Nanobody mutations at the surface of a DUF5919 protein

Target, a DUF5919 domain-containing protein from Micromonospora coxensis: MAELQQRIREGVDVRFLVLNPRSPHVEATAREFMISTVQLREENRLHLRSLIDLRDFSLACEAGSARPGSVAIRLYDAPPRMRSYSFDQPDGTSFFVPYLNRSPSRPLPVFEARNDAAVAQRYLAAIENLWSAPDTVTAEAFLAQDPSYL

Starting nanobody: QVQLVESGGGVVQTGDSLMLSCTVSGHLPSDYVVGWFRQTPRKQREFVAAIYWSYGGTIYGNSVKGRFTVSRDNAKNMVYLRMNSLKPEDTAVYFCAVLEIGPDGVVRAENYKYWGQGTQVTVSS

A model of the two together, with the target as the first chain:
């Protein structure tokens, strides 16, 4: 978290795409991660809290000096396949962490690729499809419908 | 097309409380953040507090946390900043500002595009 805060101070924009906590896919995902559904729901709540805290940090940065980076958070409704972290398109680097069947979500192998590499572009295109899907909602829209969730 | 009017500023003593109001009107976006900022002549504008309009979450700057409270009245299109335990260093012109939350959910501090004229708060020793 402190490293992301520093990148935001430096003007780096970040996007987060996470499973919608109300998705019907949460139960099956908990089975695949070998944890209870209750545990996964709590982990999702804490994770969204931490992302909102990062968003709030970005908004509280001093507006009159540096342009702080943006924080965008979307919640998708599909079976989770991986986590990914992408930095500054098109010249940056992405990290992809595919989930395994019947395995904890951490630790897992991390695959690093330059954003302009063909393999990275294939994953980035799929992520963009999910980001833009009609049933993917912003964190703000989700919280407006359920203000007490956090 | 969004208009912002601050009110409630004045001269008070150290330790006093004061409440500022911000009336938000005009062509409002579907969702937005209302922020409070303050400015002295020698310093850059400082973030004070903010509230997400629909969700209601609040954000506070470190220098005011625990002393100031931001709230909203959705029906009246108003945002309030209650300032308790005021200190001389709180003396500034206070501005409210609106940041639109677009359908893509991108929120940037530079996107506070609409600003009020400001209201002076002076805290005497």
């Amino acid at each position: 978290m402190a490293e992301l805060q520093q990148r935001i101070r430096e003007g780096v924009d970040v996007r987060f795409l996470v499973l919608n906590p109300r998705s019907p896919h949460v139960e099956a995902t908990a089975r695949e991660f070998m944890i209870s559904t209750v545990q996964l729901r709590e982990e999702n709540r804490l994770h969204l809290r931490s992302l909102i805290d990062l968003r709030d940090f970005s908004l509280a940065c001093e507006a009159g000096s540096a342009r702080p980076g943006s924080v965008a958070i979307r919640l998708y409704d599909a079976p989770p396949r991986m986590r990914s972290y992408s930095f500054d398109q098109p010249d940056g680097t992405s990290f992809f962490v595919p989930y395994l069947n019947r395995s904890p979500s951490r630790p897992l192998p991390v695959f690093e690729a330059r954003n302009d590499a063909a393999v990275a572009q294939r994953y980035l295109a799929a992520i963009e499809n999910l980001w833009s899907a009609p049933d993917t909602v912003t964190a703000e829209a989700f919280l407006a419908q359920d203000p007490s969730y956090l | 097309q969004v208009q912002l009017v601050e009110s409630g500023g004045g001269v008070v003593q150290t330790g006093d409380s004061l409440m500022l109001s911000c009336t938000v009107s005009g062509h409002l976006p579907s969702d937005y953040v209302v922020g409070w900022f303050r400015q002295t002549p020698r310093k850059q504008r400082e973030f004070v507090a903010a509230i997400y309009w629909s969700y209601g979450g609040t954000i506070y700057g470190n220098s005011v946390k625990g002393r100031f409270t931001v709230s909203r009245d959705n029906a009246k299109n108003m945002v309030y900043l209650r300032m308790n335990s005021l200190k001389p260093e709180d003396t500034a012109v206070y501005f409210c500002a609106v940041l639109e939350i677009g359908p893509d959910g991108v929120v940037r501090a530079e996107n506070y595009k609409y600003w009020g004229q400001g209201t002076q708060v002076t805290v005497s020793s």

The site spans a target helix carrying Arg55, Asp56 and Leu59, a helical patch around Glu140, and nearby strand and loop residues. The binder reaches it mainly through its CDR2 and CDR3 loops. Numbering is sequential along each chain, without an antibody scheme.

All structures and binding effects here are computed, and none has been measured. Each candidate is made from the template, the best design so far, and compared with it.

1. Tyr52→Asn with Glu110→Gln seems to diminish predicted affinity sharply. In the template, binder Tyr52 hydrogen-bonds to target Asp56 and rests against Leu59, while binder Glu110 forms a salt bridge with target Arg67. The candidate gives up a ring and a charge together and cannot be placed reliably, so neither loss can be singled out.

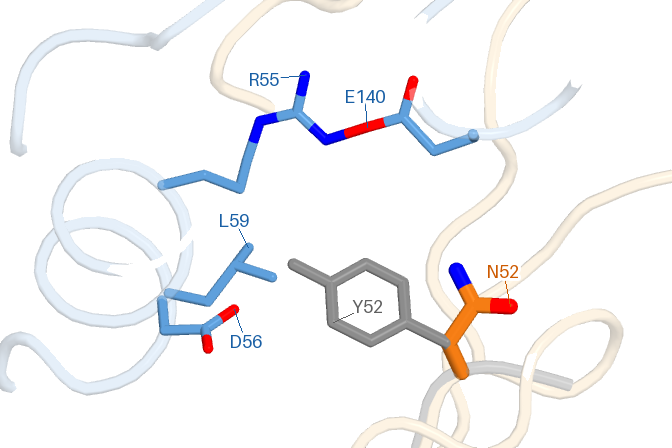
Tyr52→Asn overlaid on the template's pose near target Arg55, Asp56 and Leu59, with the old side chain gray, the new one orange and target residues blue. Here and below, any dashes link polar atoms that lie close in one sampled model; the text counts only contacts that most of the models share.

2. With Val107→Asn on the binder, predicted affinity falls far below the template's. Val107 in CDR3 lies against target Arg55 and Leu59, and the candidate has no dependable binding mode. A polar amide is probably a poor partner for leucine and the hydrocarbon stem of arginine.

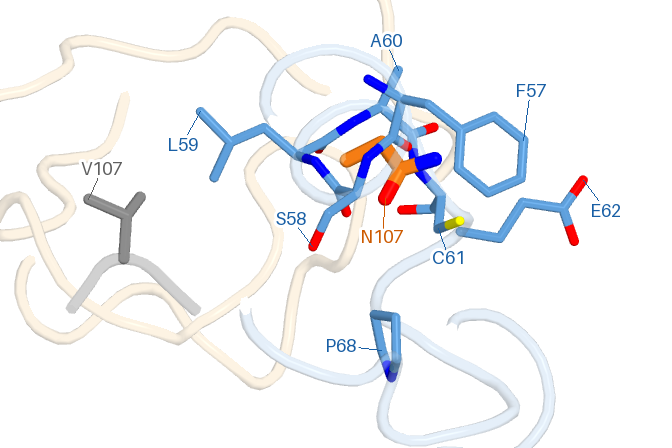
Val107→Asn overlaid on the template's pose near target Ser58, Leu59 and Pro68.

3. The modeled interface after Tyr52→Arg and Val106→Phe is plausibly much less stable. Binder Val106 only grazes target Ser70 and Ala72, and may lack room to grow. Arginine at binder position 52 could in principle pair with target Asp56, but it removes the ring beside Leu59. No trustworthy complex emerges to separate these effects.

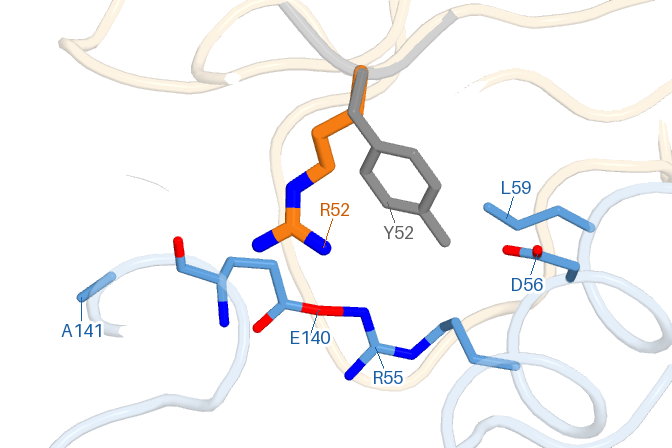
Tyr52→Arg overlaid on the template's pose near target Arg55, Asp56 and Leu59.

4. For Tyr52→Glu with Gly105→Trp, predicted binding deteriorates severely. Glutamate would bring a negative charge toward target Asp56, and tryptophan adds bulk where binder Gly105 makes a backbone hydrogen bond to target Arg55. Either could be responsible, and the candidate's placement is uncertain.

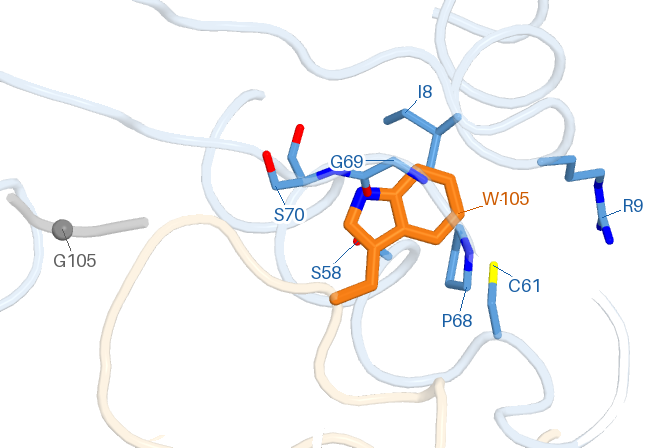
Gly105→Trp overlaid on the template's pose near target Ser58, Pro68 and Ser70.

5. The outcome of Gly102→Thr with Gly105→Ala is a large predicted loss of binding. Binder Gly102 has no lasting target contact, unlike Gly105 with its bond to target Arg55. The candidate finds no convincing fit, perhaps because CDR3 needs glycine's small size or backbone freedom at one or both positions.

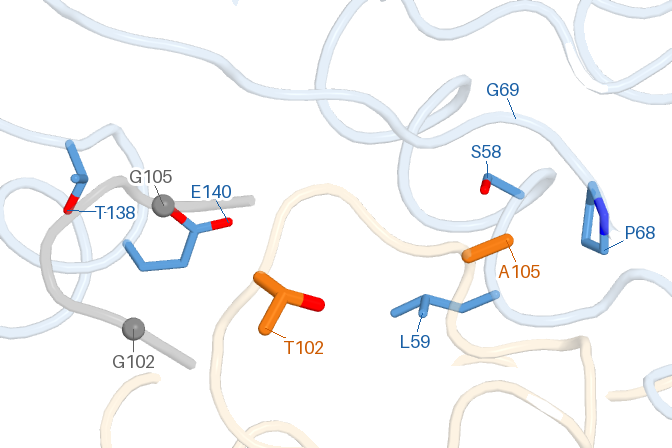
Gly105→Ala and Gly102→Thr overlaid on the template's pose, with target Ser58, Leu59, Thr138 and Glu140.

6. The call for Tyr112→Phe is that predicted binding is far down. Binder Tyr112 makes no steady target contact, whereas phenylalanine reaches target Leu59. Meanwhile binder Tyr52 loses its packing with that leucine, and binder Arg108 settles against target Arg67. These shifts do not readily explain so large a drop; the missing hydroxyl may help support the loop.

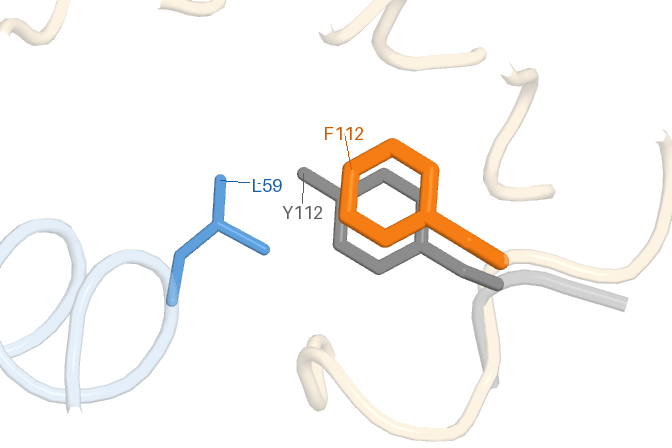
Tyr112→Phe beside target Leu59.

7. Asp31→Phe with Tyr52→Phe seems to enhance predicted affinity, and this candidate becomes the template. In CDR1, Asp31 only brushes target Glu140, while Phe31 covers Glu140 and Ala141, replacing a like charge with a packing surface. Binder Phe52 gives up the hydrogen bond to target Asp56 but lies against Arg55 and Leu59. Binder Tyr55 also gains a hydrogen bond to target Arg55, and binder Val107 a backbone-to-backbone bond with target Val71. Neither mutation can be credited alone.

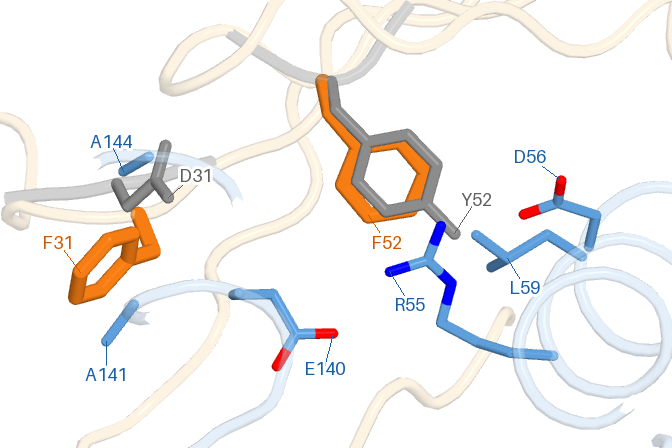
Tyr52→Phe and Asp31→Phe with target Arg55, Asp56, Leu59, Glu140 and Ala141.

8. With Ala109→Leu on the binder, computed affinity decreases relative to the template. Alanine sits lightly by target Ser58 and Leu59. Leucine reaches target Pro68, but binder Val107 loses its packing with target Arg55 and its backbone bond to Val71. The larger side chain probably displaces this stretch of CDR3.

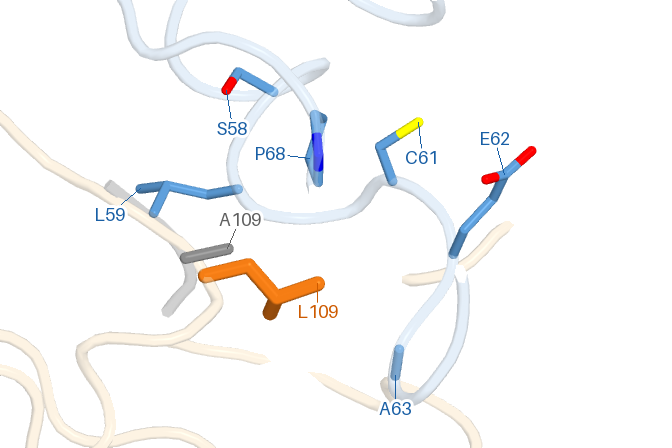
Ala109→Leu with target Ser58, Leu59 and Pro68.

9. The modeled interface after Gly105→Ser is plausibly far less stable. In the current template, Gly105 skims target Val71, Ala72, Arg74, Thr138 and Glu140. Serine presses against Thr138, and the backbone bond between binder Val107 and target Val71 disappears. Even a small side chain appears to disturb the loop here, consistent with the earlier candidates carrying alanine or tryptophan.

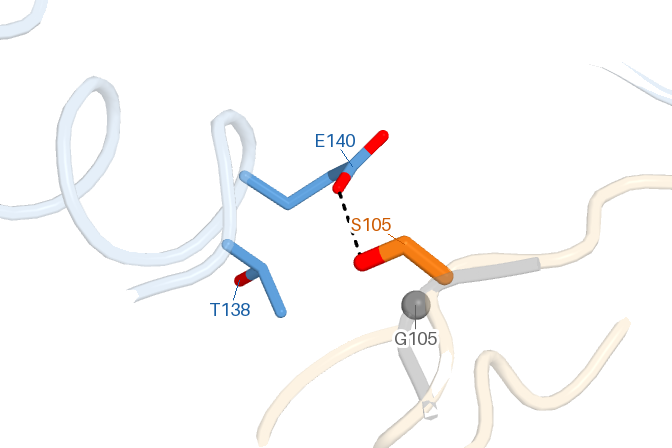
Gly105→Ser with target Thr138 and Glu140.

10. For Gly57→Arg, predicted binding improves, and the mutation joins Phe31 and Phe52 in the template. Glycine has no stable contact, but arginine extends from CDR2 along target Ile52 and Asp56 and forms salt bridges with Asp53 and Asp56. This acidic patch apparently outweighs the nearby positive charge of target Arg55. Binder Tyr55 also gains packing with target Glu140 and Ala144.

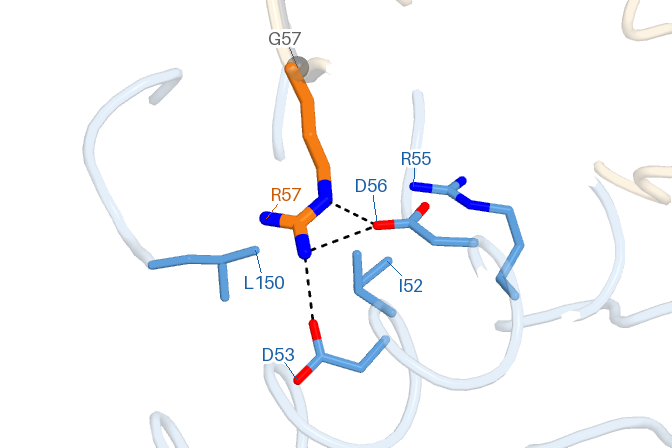
Gly57→Arg with target Ile52, Asp53, Arg55 and Asp56.

11. The outcome of Phe52→Pro is a steep loss of predicted binding. The ring lying on target Arg55 and Leu59 is removed, and no reliable complex is found. Proline offers less surface and restricts the backbone, either of which could matter. Every candidate so far without an aromatic residue here fares similarly.

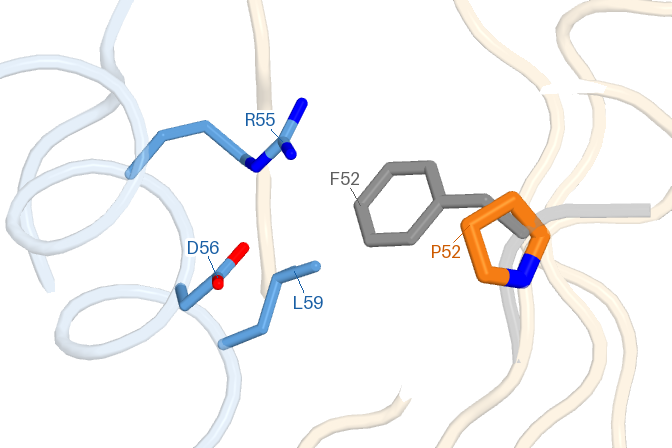
Phe52→Pro overlaid on the template's pose near target Arg55, Asp56 and Leu59.

12. The call for Arg57→Ile is that expected binding is sharply down. Isoleucine cannot form the salt bridges to target Asp53 and Asp56, and the binder's position becomes uncertain. Since glycine allows a defined complex without them, a branched, nonpolar side chain probably carries a further cost beside these acids.

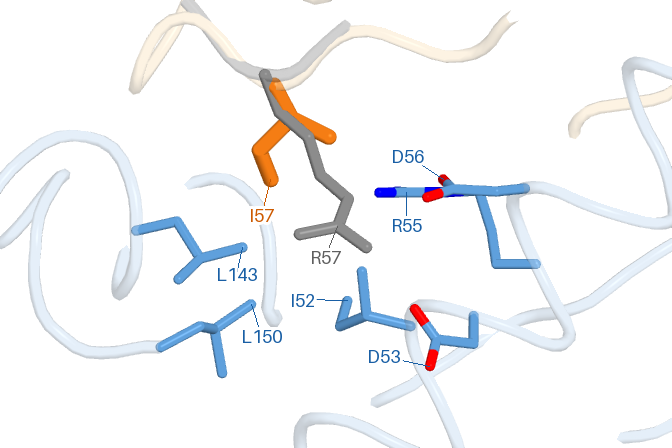
Arg57→Ile overlaid on the template's pose near target Ile52, Asp53 and Asp56.

13. Arg108→Thr seems to leave predicted affinity about intact. Threonine keeps the contact with target Ser70 but drops the salt bridge to Asp13, and binder Ala109 loses its packing with target Leu59. That salt bridge appears to contribute little overall. With no clear gain, the template keeps Arg108.

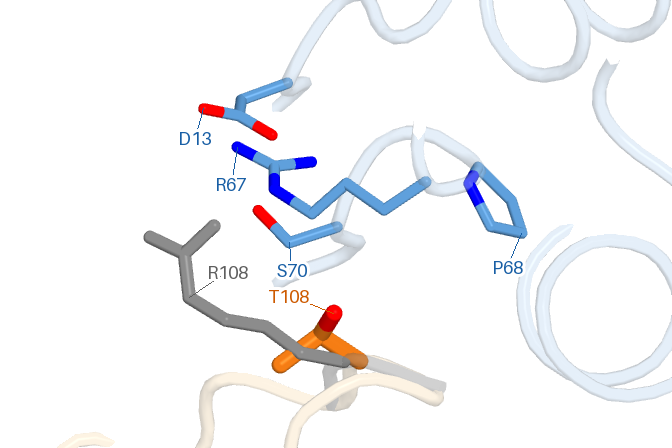
Arg108→Thr with target Asp13, Arg67 and Ser70.

14. With Phe31→Leu on the binder, computed affinity roughly matches the template's. Leucine still meets target Glu140 but not Ala141. Binder Val107 gains contact with target Glu140 as binder Tyr55 loses it, and the backbone bond to target Val71 goes, so losing that bond is not always costly. A smaller hydrophobic residue seems adequate here, though Phe31 stays.

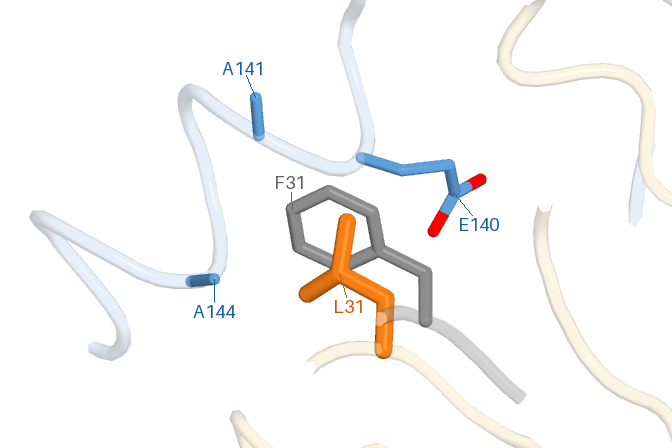
Phe31→Leu with target Glu140, Ala141 and Ala144.

15. The modeled interface after Phe31→Ile and Tyr55→Leu is plausibly much less stable. Binder Tyr55 hydrogen-bonds to target Arg55 and nestles among Glu140, Leu143, Ala144 and Pro147. Leucine has neither its hydroxyl nor its broad ring, and the candidate cannot be positioned with confidence. The tolerance for leucine at position 31 points toward Tyr55 as the greater loss, but isoleucine branches differently and may contribute.

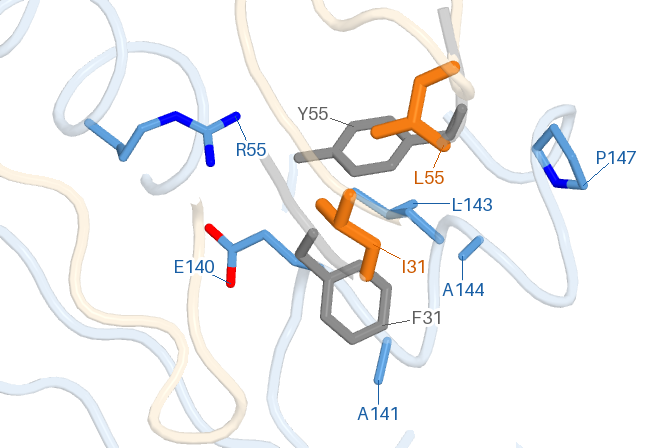
Tyr55→Leu and Phe31→Ile overlaid on the template's pose near target Arg55, Glu140, Leu143 and Ala144.

16. For Arg57→Tyr with Arg108→Lys, predicted binding deteriorates. Binder Tyr57 hydrogen-bonds to target Arg49 and Asp56 and lies along Ile52, but forms no salt bridges. Binder Lys108 retains target Ser70 without pairing with Asp13, and binder Ala109 slips off target Leu59. Threonine at 108 produces the same changes at no evident cost, so the lost charge at 57 is the likelier cause.

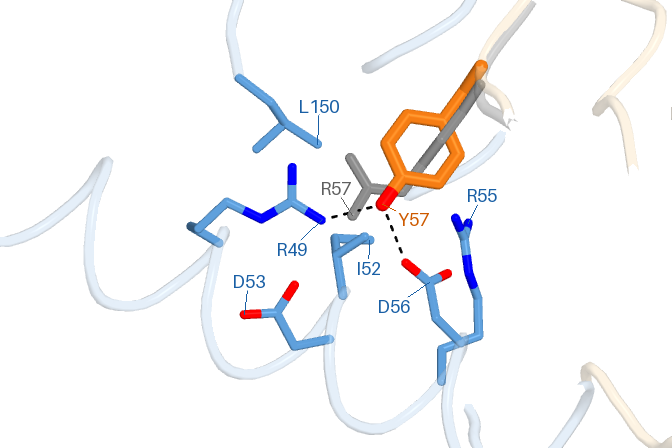
Arg57→Tyr with target Arg49, Ile52, Asp53 and Asp56.

The best design is candidate 10, carrying Asp31→Phe, Tyr52→Phe and Gly57→Arg. Its interface is modeled with confidence, and its predicted binding is far better than the starting nanobody's.

Final sequence: QVQLVESGGGVVQTGDSLMLSCTVSGHLPSFYVVGWFRQTPRKQREFVAAIFWSYGRTIYGNSVKGRFTVSRDNAKNMVYLRMNSLKPEDTAVYFCAVLEIGPDGVVRAENYKYWGQGTQVTVSS

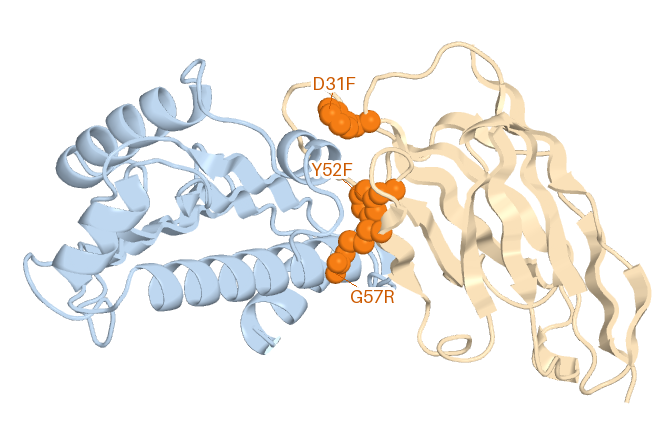
The whole final complex, with the target pale blue, the binder pale orange and the side chains changed from the start as orange spheres.

Against this target, the predictions favor a binder that covers target Arg55 and Leu59 with an aromatic ring at position 52 and a nonpolar residue such as valine at 107, and meets target Asp53 and Asp56 with arginine at 57. For the patch around target Glu140, they favor tyrosine at binder position 55 and phenylalanine or leucine at 31. Binder position 108 can do without its charge.

Within CDR3, the predictions favor keeping Gly105, a small residue at 109 and Tyr112, since new contacts from those positions come with losses elsewhere. They disfavor proline at 52, asparagine at 107 and replacing Arg57 with an uncharged side chain.